An antibody Fv against a Planctomycetota RNA-binding protein

A site rich in alanine and glycine offers few side chains to grip, so a binder has to work with exposed backbone, small nonpolar patches and scattered charges, here mostly acidic. This was the problem posed by the target, an RNA-binding protein from a Planctomycetota bacterium, or possibly one domain of it. All structures and binding effects were computed rather than measured.

Target sequence: MAGSNEISRRDGLTLAQAVKAAGLAETGGQGKFIIREGQIRVNGVPETKPGAQLKVGDRIAMDGEPEWIVTE

Starting Fv: VH: QVQLVESGGGVVQPGRSLRLSCAASGFTFDDYQMHWVRQTPDRGLEWVAIIGVDEIAKFYADSVKGRFTISRDNYKNTLYLQMNSLRAEDTAVYFCARRQYGYGGTGVVAYWGQGTLVTVSS VL: DIQMTQSPSTLSASVGDRVTITCRASQSVSNQLAWYQQKPGKAPKLLIYKASNLDTGVPSRFSGSGSGTEFTLTISGLQPDDFVTYYCLQSRSQRTFGQGTKVEIK

Modelled complex:
Amino acid sequence: MAGSNEISRRDGLTLAQAVKAAGLAETGGQGKFIIREGQIRVNGVPETKPGAQLKVGDRIAMDGEPEWIVTE
Amino acid sequence: QVQLVESGGGVVQPGRSLRLSCAASGFTFDDYQMHWVRQTPDRGLEWVAIIGVDEIAKFYADSVKGRFTISRDNYKNTLYLQMNSLRAEDTAVYFCARRQYGYGGTGVVAYWGQGTLVTVSS
Amino acid sequence: DIQMTQSPSTLSASVGDRVTITCRASQSVSNQLAWYQQKPGKAPKLLIYKASNLDTGVPSRFSGSGSGTEFTLTISGLQPDDFVTYYCLQSRSQRTFGQGTKVEIK
């Protein structure tokens, strides 16, 4: 059952905001913690800065989760 | 106690629309990724749509993209599935489900509603 | 897409038997494999996550093993409530259920 996981970008989207919005962590604090621990990859590379800005086409991955793609 | 109650299923003709609702209680609805999963006797279980904690993160199966819209009202603690241009192959029991957290980073889905039946036939 | 194939599709057994259900993935899913139980007219119930971890409250007669492309669910000492349908679910790439295994009383 193919499909796509998409996160809409607006007036800027940080990695912490994307993780929270997609529901990859229960709280914003947990989201920042897992980012700082290197559990989130952006375009295949661990990103440890919760404030990292995302751009259209960026792929957000975490072990055990489908990949999320930043759009518009 | 977590409760998810689906409604809005029924019998409709191909090409028509239906809106499913899932009323949530017993948890902080705004904090949880929510899911629609459907089941048929011959095709089994299929993920249909997923929505993050608000409206910016969404997944659709290819079979429904462009026809179905997942949404949520965090004020009313309700998940929705707007189903347009319905086809016979959309006939299924539709389940609302909630993502579980704390399973070592795995996104298991452990809380399910009772399901609502959608039948698309001429 | 990762396809999941369960075997057998139907399994006949008696109360007290030990049974094994297998799932094969078309490509590696690492340990991102869950097992669900479904009784008629009910929603699926999570039994096992990450291949081998029992969910809270699941009886110890259920166990899971495997990694990569081959996974098993074992039920040791079948009880009357266990004669229902079982599904595997991979979550490495999207989410894909197997087609199910119905366990029937002999």
């Amino acid at each position: 059952m193919a499909g796509s996981n998409e996160i809409s970008r607006r007036d800027g989207l940080t990695l912490a905001q994307a993780v929270k919005a997609a529901g990859l962590a229960e709280t914003g604090g947990q989201g920042k913690f897992i980012i700082r621990e290197g559990q989130i990859r952006v375009n295949g590379v661990p990103e440890t800065k919760p404030g990292a800005q995302l751009k259209v086409g960026d792929r957000i991955a975490m072990d055990g989760e489908p990949e999320w793609i930043v759009t518009e | 106690q977590v409760q998810l109650v689906e409604s809005g299923g029924g019998v409709v003709q191909p090409g028509r629309s239906l809106r499913l609702s899932c009323a949530a209680s017993g948890f902080t609805f705004d904090d949880y990724q929510m899911h629609w999963v459907r089941q048929t006797p011959d095709r089994g279980l299929e993920w249909v749509a997923i929505i993050g904690v608000d409206e910016i993160a969404k997944f659709y199966a290819d079979s429904v993209k462009g026809r179905f819209t997942i949404s949520r009202d965090n004020y009313k603690n309700t998940l929705y599935l707007q189903m347009n241009s319905l086809r016979a192959e959309d006939t299924a029991v539709y389940f609302c489900a909630r993502r579980q957290y704390g399973y070592g980073g795995t996104g298991v889905v452990a809380y399910w509603g009772q399901g609502t039946l959608v039948t698309v036939s001429s | 897409d990762i396809q999941m194939t369960q075997s057998p599709s139907t399994l006949s057994a008696s109360v007290g038997d030990r049974v094994t259900i297998t799932c094969r993935a078309s490509q590696s899913v690492s340990n991102q494999l869950a097992w669900y139980q479904q009784k008629p007219g009910k929603a699926p119930k999570l039994l096992i996550y990450k291949a081998s971890n029992l969910d809270t409250g699941v009886p110890s007669r259920f166990s899971g093993s495997g990694s990569g492309t081959e996974f098993t669910l074992t039920i040791s000492g079948l009880q009357p409530d266990d004669f229902v349908t079982y599904y595997c679910l991979q979550s490495r790439s999207q989410r894909t259920f197997g087609q199910g295994t119905k366990v029937e009383i002999k």

Numbering is sequential along each chain. In the starting model, heavy CDR-H2 lay against target residues G3 to S8 and the helical A21 and A22. Heavy CDR-H3 reached the target loop at G23 to E26, and the light chain touched target A2, G3 and G64.

The predicted effect of heavy A57S + F59M on binding, judged against the starting design, was a large reduction. In CDR-H2, heavy A57 had rested against target A22 and W68, and heavy F59 had covered target G3, S4 and N5. The mutant could not be placed reliably. A hydroxyl in a nonpolar patch, the loss of a flat ring, or both may have been responsible.

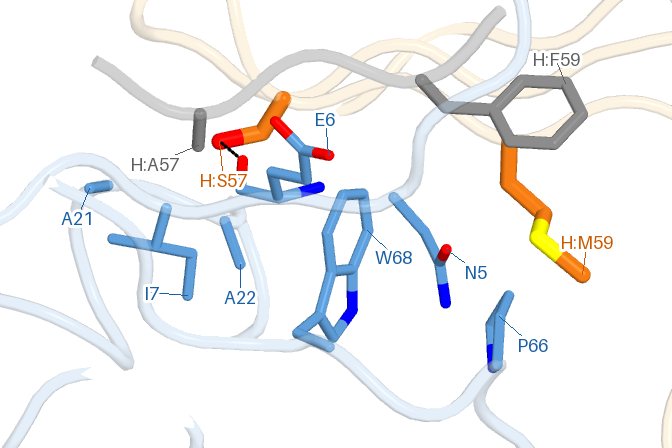
Heavy A57S + F59M near target N5, A22 and W68, with old side chains gray, new ones orange and target residues blue. Here and below, any dashes link polar atoms that lie close in one sampled model; a bond that most other predictions lack is treated as absent in the text.

Introduced into the starting design, heavy I56V + A57F was a severe setback for predicted binding. Heavy I56 had packed against target I7 and A21 while pairing its backbone with target S8. No dependable binding mode emerged. Valine may have weakened that packing, and phenylalanine may have overfilled the alanine's space.

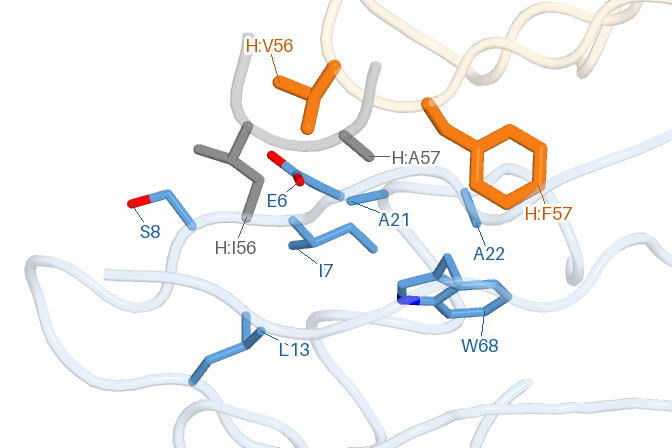
Heavy I56V + A57F beside target I7, A21, A22 and W68.

Following heavy F59D + G107M, modelled binding was sharply reduced. The ring over target G3 to N5 became a short carboxylate, while a CDR-H3 glycine that had grazed target G64 and E65 gained a long side chain. The complex was uncertain, so lost packing and crowding were only plausible causes.

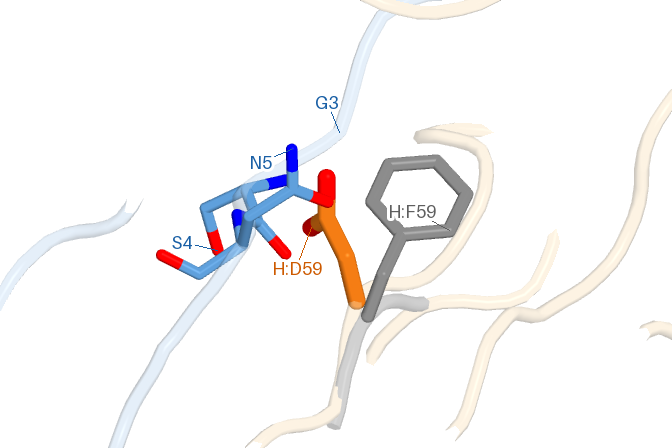
Heavy F59D, overlaid on the earlier pose, with target G3, S4 and N5.

The heavy I56W + A57H mutant was predicted to bind far worse than the starting design. Two rings replaced the aliphatic side chains that had met target I7, A21, A22 and W68, and no convincing complex formed. This stretch of CDR-H2 probably lay too close to the target for such bulk.

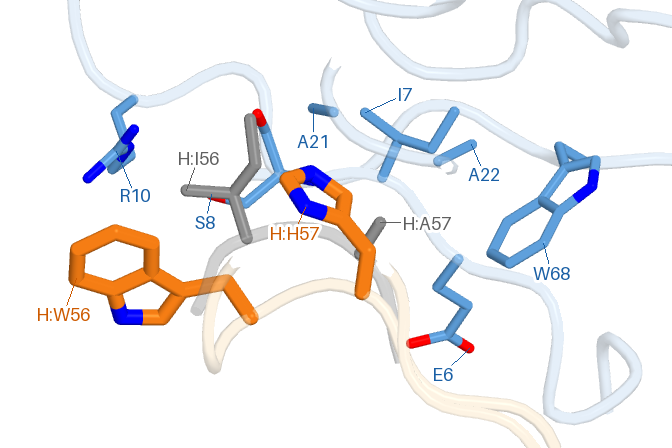
Heavy I56W + A57H among target I7, R10, A21 and W68.

The expected effect of heavy D31N + light Q32N on affinity was beneficial. Light Q32, in CDR-L1, had leaned on target G64, and the shorter asparagine kept that contact while adding a hydrogen bond to its backbone. Heavy position 31, in CDR-H1, stayed peripheral, though removing its charge may have eased repulsion from target E26. Heavy Y32 also gained packing against target E26, and heavy A57 against target I7. Both substitutions were carried forward in the best design so far.

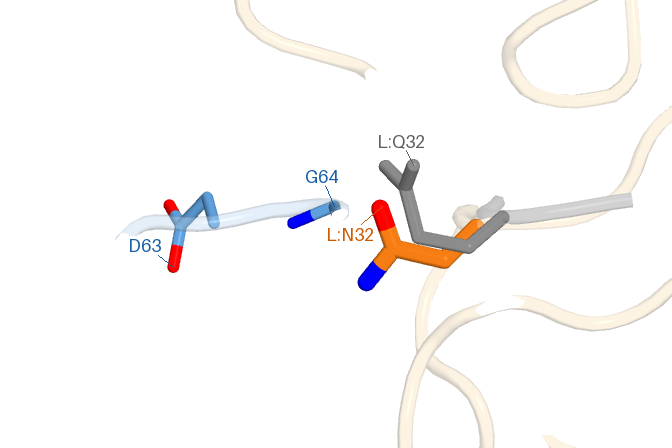
Light Q32N beside target D63 and G64.

Predicted binding deteriorated steeply with heavy A57S + light R92F. Heavy A57 had been nestled against target I7, A22 and W68, whereas light R92, in CDR-L3, only brushed target E65. The mutant's placement was unresolved. A second loss involving heavy A57S suggested that a hydroxyl suited this patch poorly, without isolating it.

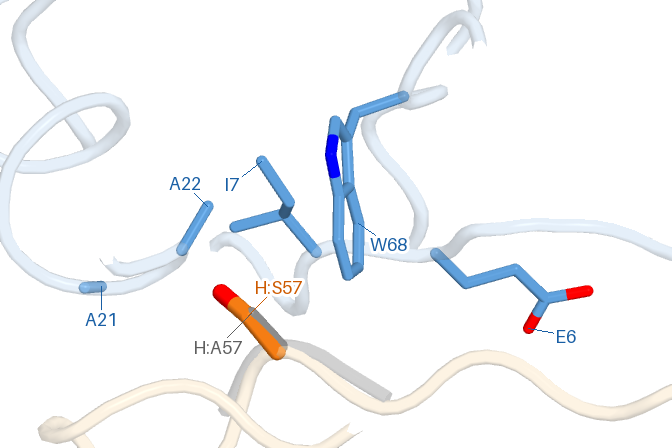
Heavy A57S, overlaid on the earlier pose, with target I7, A22 and W68.

Judged against the best design so far, the computed effect of heavy G52F + V53Y was a large reduction in binding. Heavy G52 had skimmed target A21 and A22, and heavy V53 had held target A21 through packing and a backbone hydrogen bond. No reliable pose was found, perhaps because the aromatic rings kept CDR-H2 away from the helix.

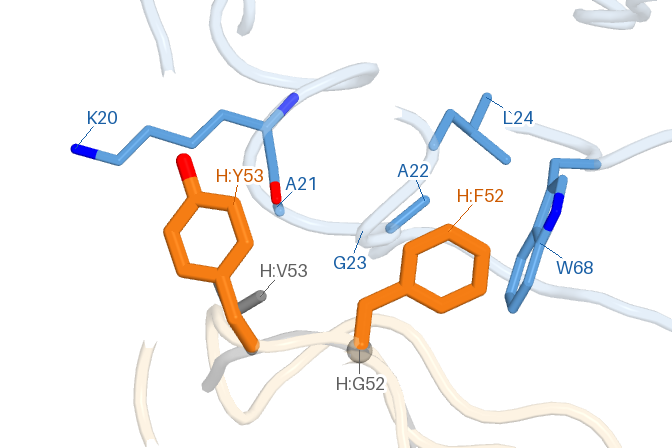
Heavy G52F + V53Y, overlaid on the earlier pose, with target K20 to L24.

In the same binder, heavy N31V + G52S was a major setback for modelled binding. The valine lost the asparagine's faint contact with target A25 and E26, while the serine pressed on target A21. Despite new contacts elsewhere, heavy V53 lost its backbone bond to target A21, and heavy Y32 lost its hold on target E26. Even a small side chain at heavy position 52 may have displaced the loop.

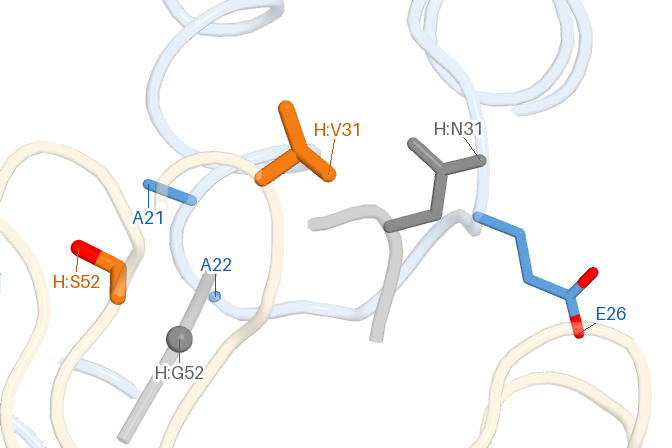
Heavy N31V + G52S with target A21, A22 and E26.

Following heavy A57K + R99W, predicted binding was greatly reduced. Heavy R99, in CDR-H3, had hydrogen-bonded to the backbone of target G23 and L24 and formed a salt bridge with target E65, a combination tryptophan cannot reproduce. Lysine meanwhile brought length and charge to the nonpolar patch at target W68. Either could explain why the mutant had no trustworthy pose.

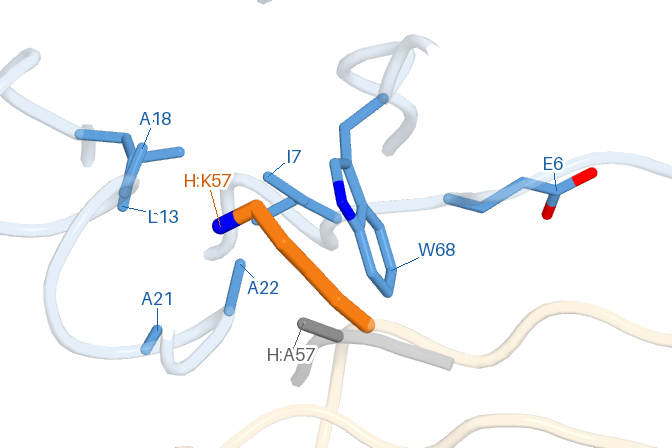
Heavy A57K, overlaid on the earlier pose, with target I7, A22 and W68.

The heavy V53T + G104R mutant was predicted to bind better. Threonine, similar in shape to valine, kept the backbone bond with target A21 and exchanged packing there for a hydrogen bond to the backbone of target K20. Heavy position 104, in CDR-H3, made no lasting contact before or after, although a positive charge may have suited the acidic surface. Heavy A57 lost its contact with target I7, and hydrogen bonds from heavy K65 to target S4 and light N32 to target G64 disappeared. The pair was carried forward.

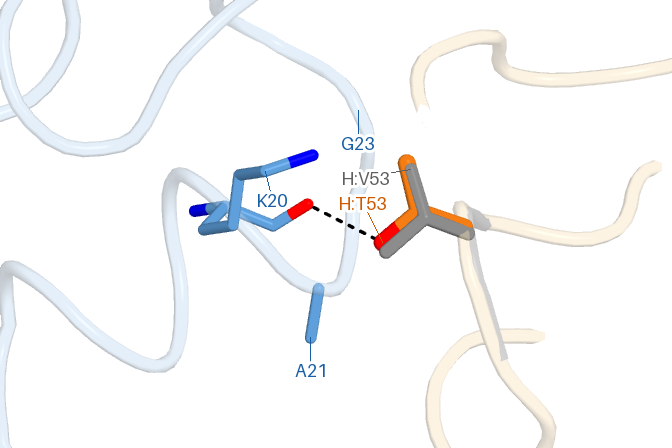
Heavy V53T beside target K20, A21 and G23.

The expected effect of heavy F59Y + light S91G on affinity was strongly detrimental. Tyrosine kept target N5 but left G3 and S4 for P66 and W68, while the CDR-L3 glycine still bonded to target G64 through its backbone. Contacts grew around target D63 to P66, but heavy A61 and D62 lost interactions with target M1 and A2, and heavy R99 lost its bond to target G23. The interface appeared to have shifted away from the target's N-terminus.

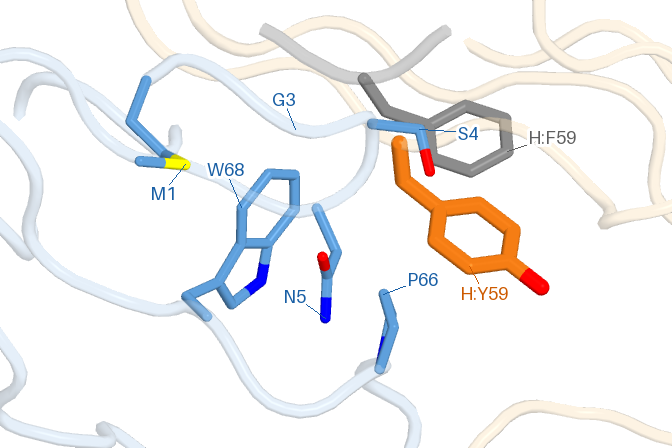
Heavy F59Y with target G3, S4, N5, P66 and W68.

Predicted binding improved over the best design so far with heavy T106S + light R92S. Heavy position 106, in CDR-H3, still only skirted target D63 to E65, and light position 92 kept a faint contact with target E65 but not P66. These contacts explained little. Smaller side chains may have let their neighbours settle, since light S91 gained a backbone bond with target E65 and light Q94 packed against target P66. Both substitutions were kept.

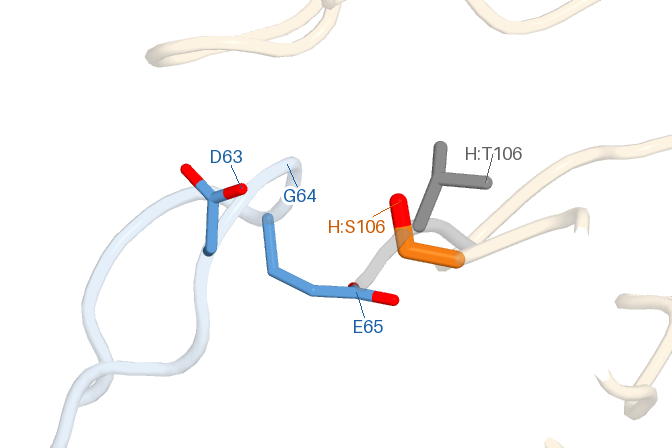
Heavy T106S near target D63, G64 and E65.

The computed effect of heavy F59E + R99M, judged against that design, was a large reduction in binding. Glutamate replaced the ring covering target G3 to N5, and methionine could supply neither arginine's hydrogen bonds to target G23 and L24 nor its charge for target E65. Either loss might explain why no credible complex emerged.

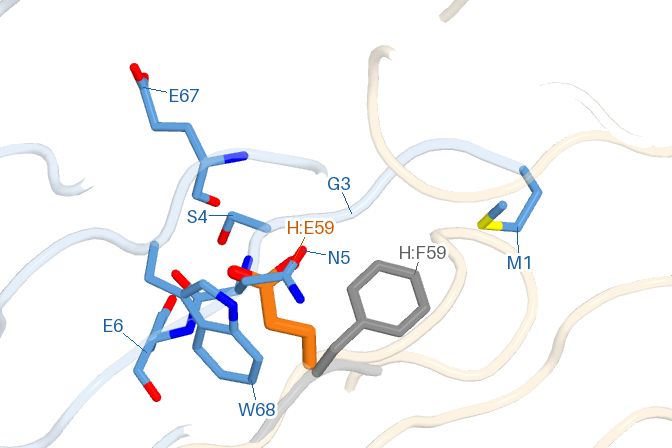
Heavy F59E, overlaid on the earlier pose, with target G3 to E6 and W68.

Introduced into the best design so far, heavy T53D + D54T was a setback for predicted binding. The new aspartate kept the backbone pairing with target A21 but replaced the hydrogen bond to the target K20 backbone with a salt bridge to that lysine. Heavy position 54 lost a glancing contact with target R10. The salt bridge may not have repaid the cost of desolvating a charge, though either substitution could have contributed.

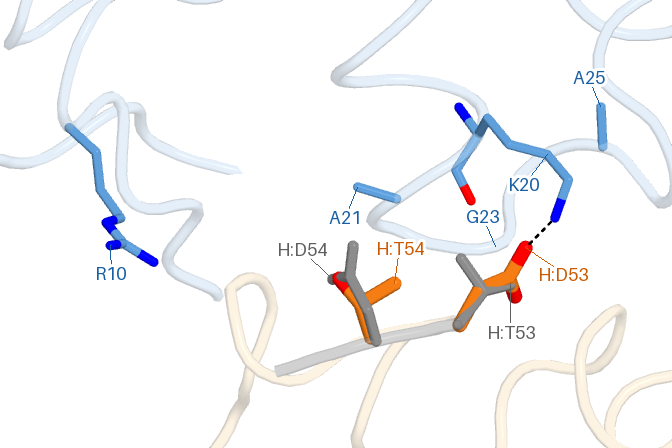
Heavy T53D + D54T with target R10, K20 and A21.

Following heavy I50Y + R99P, modelled binding was much reduced. Heavy I50, in CDR-H2, had only just reached target N5 and W68, where tyrosine added bulk. Proline removed the side chain linking target G23, L24 and E65 and may have distorted CDR-H3, but the mutant's pose was too uncertain to tell.

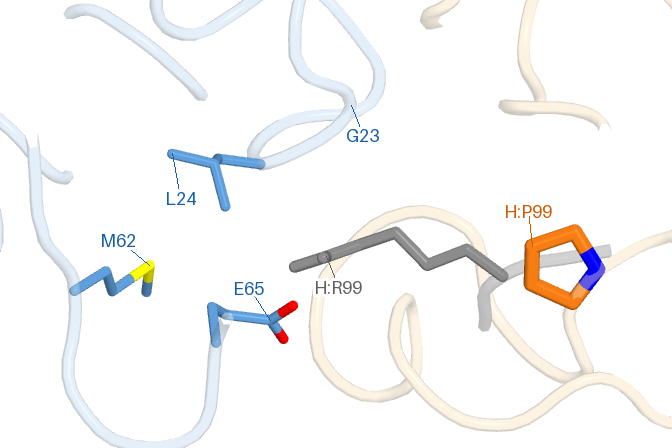
Heavy R99P, overlaid on the earlier pose, with target G23, L24, M62 and E65.

The best design overall carried heavy D31N + V53T + G104R + T106S and light Q32N + R92S. It was predicted to bind far better than the start, with a confidently modelled interface.

Final Fv: VH: QVQLVESGGGVVQPGRSLRLSCAASGFTFDNYQMHWVRQTPDRGLEWVAIIGTDEIAKFYADSVKGRFTISRDNYKNTLYLQMNSLRAEDTAVYFCARRQYGYRGSGVVAYWGQGTLVTVSS VL: DIQMTQSPSTLSASVGDRVTITCRASQSVSNNLAWYQQKPGKAPKLLIYKASNLDTGVPSRFSGSGSGTEFTLTISGLQPDDFVTYYCLQSSSQRTFGQGTKVEIK

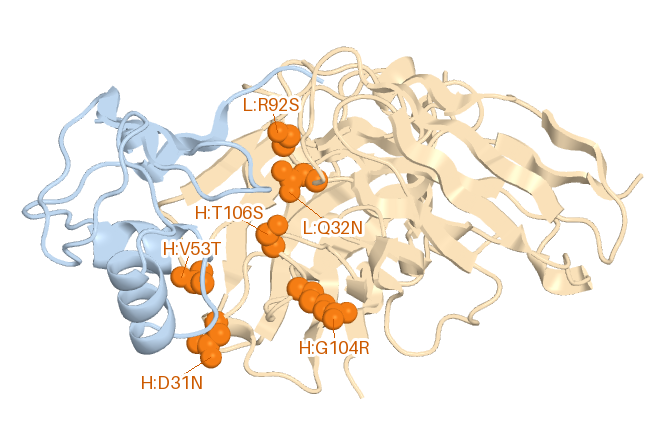
The final complex, with the target pale blue, the binder pale orange and side chains that differ from the start as orange spheres.

The predictions favored a binder that fitted closely against the target's backbone. In the heavy chain, that meant glycine at 52, a small hydrogen-bond donor at 53 for target K20, isoleucine at 56 for target I7 and A21, alanine at 57 for target A22 and W68, and phenylalanine at 59 over target G3 to N5. Heavy R99 supplied donors and charge for target G23, L24 and E65, while heavy Y32 and Y101 set their rings against target E26.

At the rim, the predictions favored short, neutral polar residues at heavy 31 and 106 and light 32 and 92. They disfavored mutants that added bulk along CDR-H2, put polarity at heavy 57, or replaced heavy F59 or R99. Because every substitution came with a partner, these preferences for single positions remained inferences.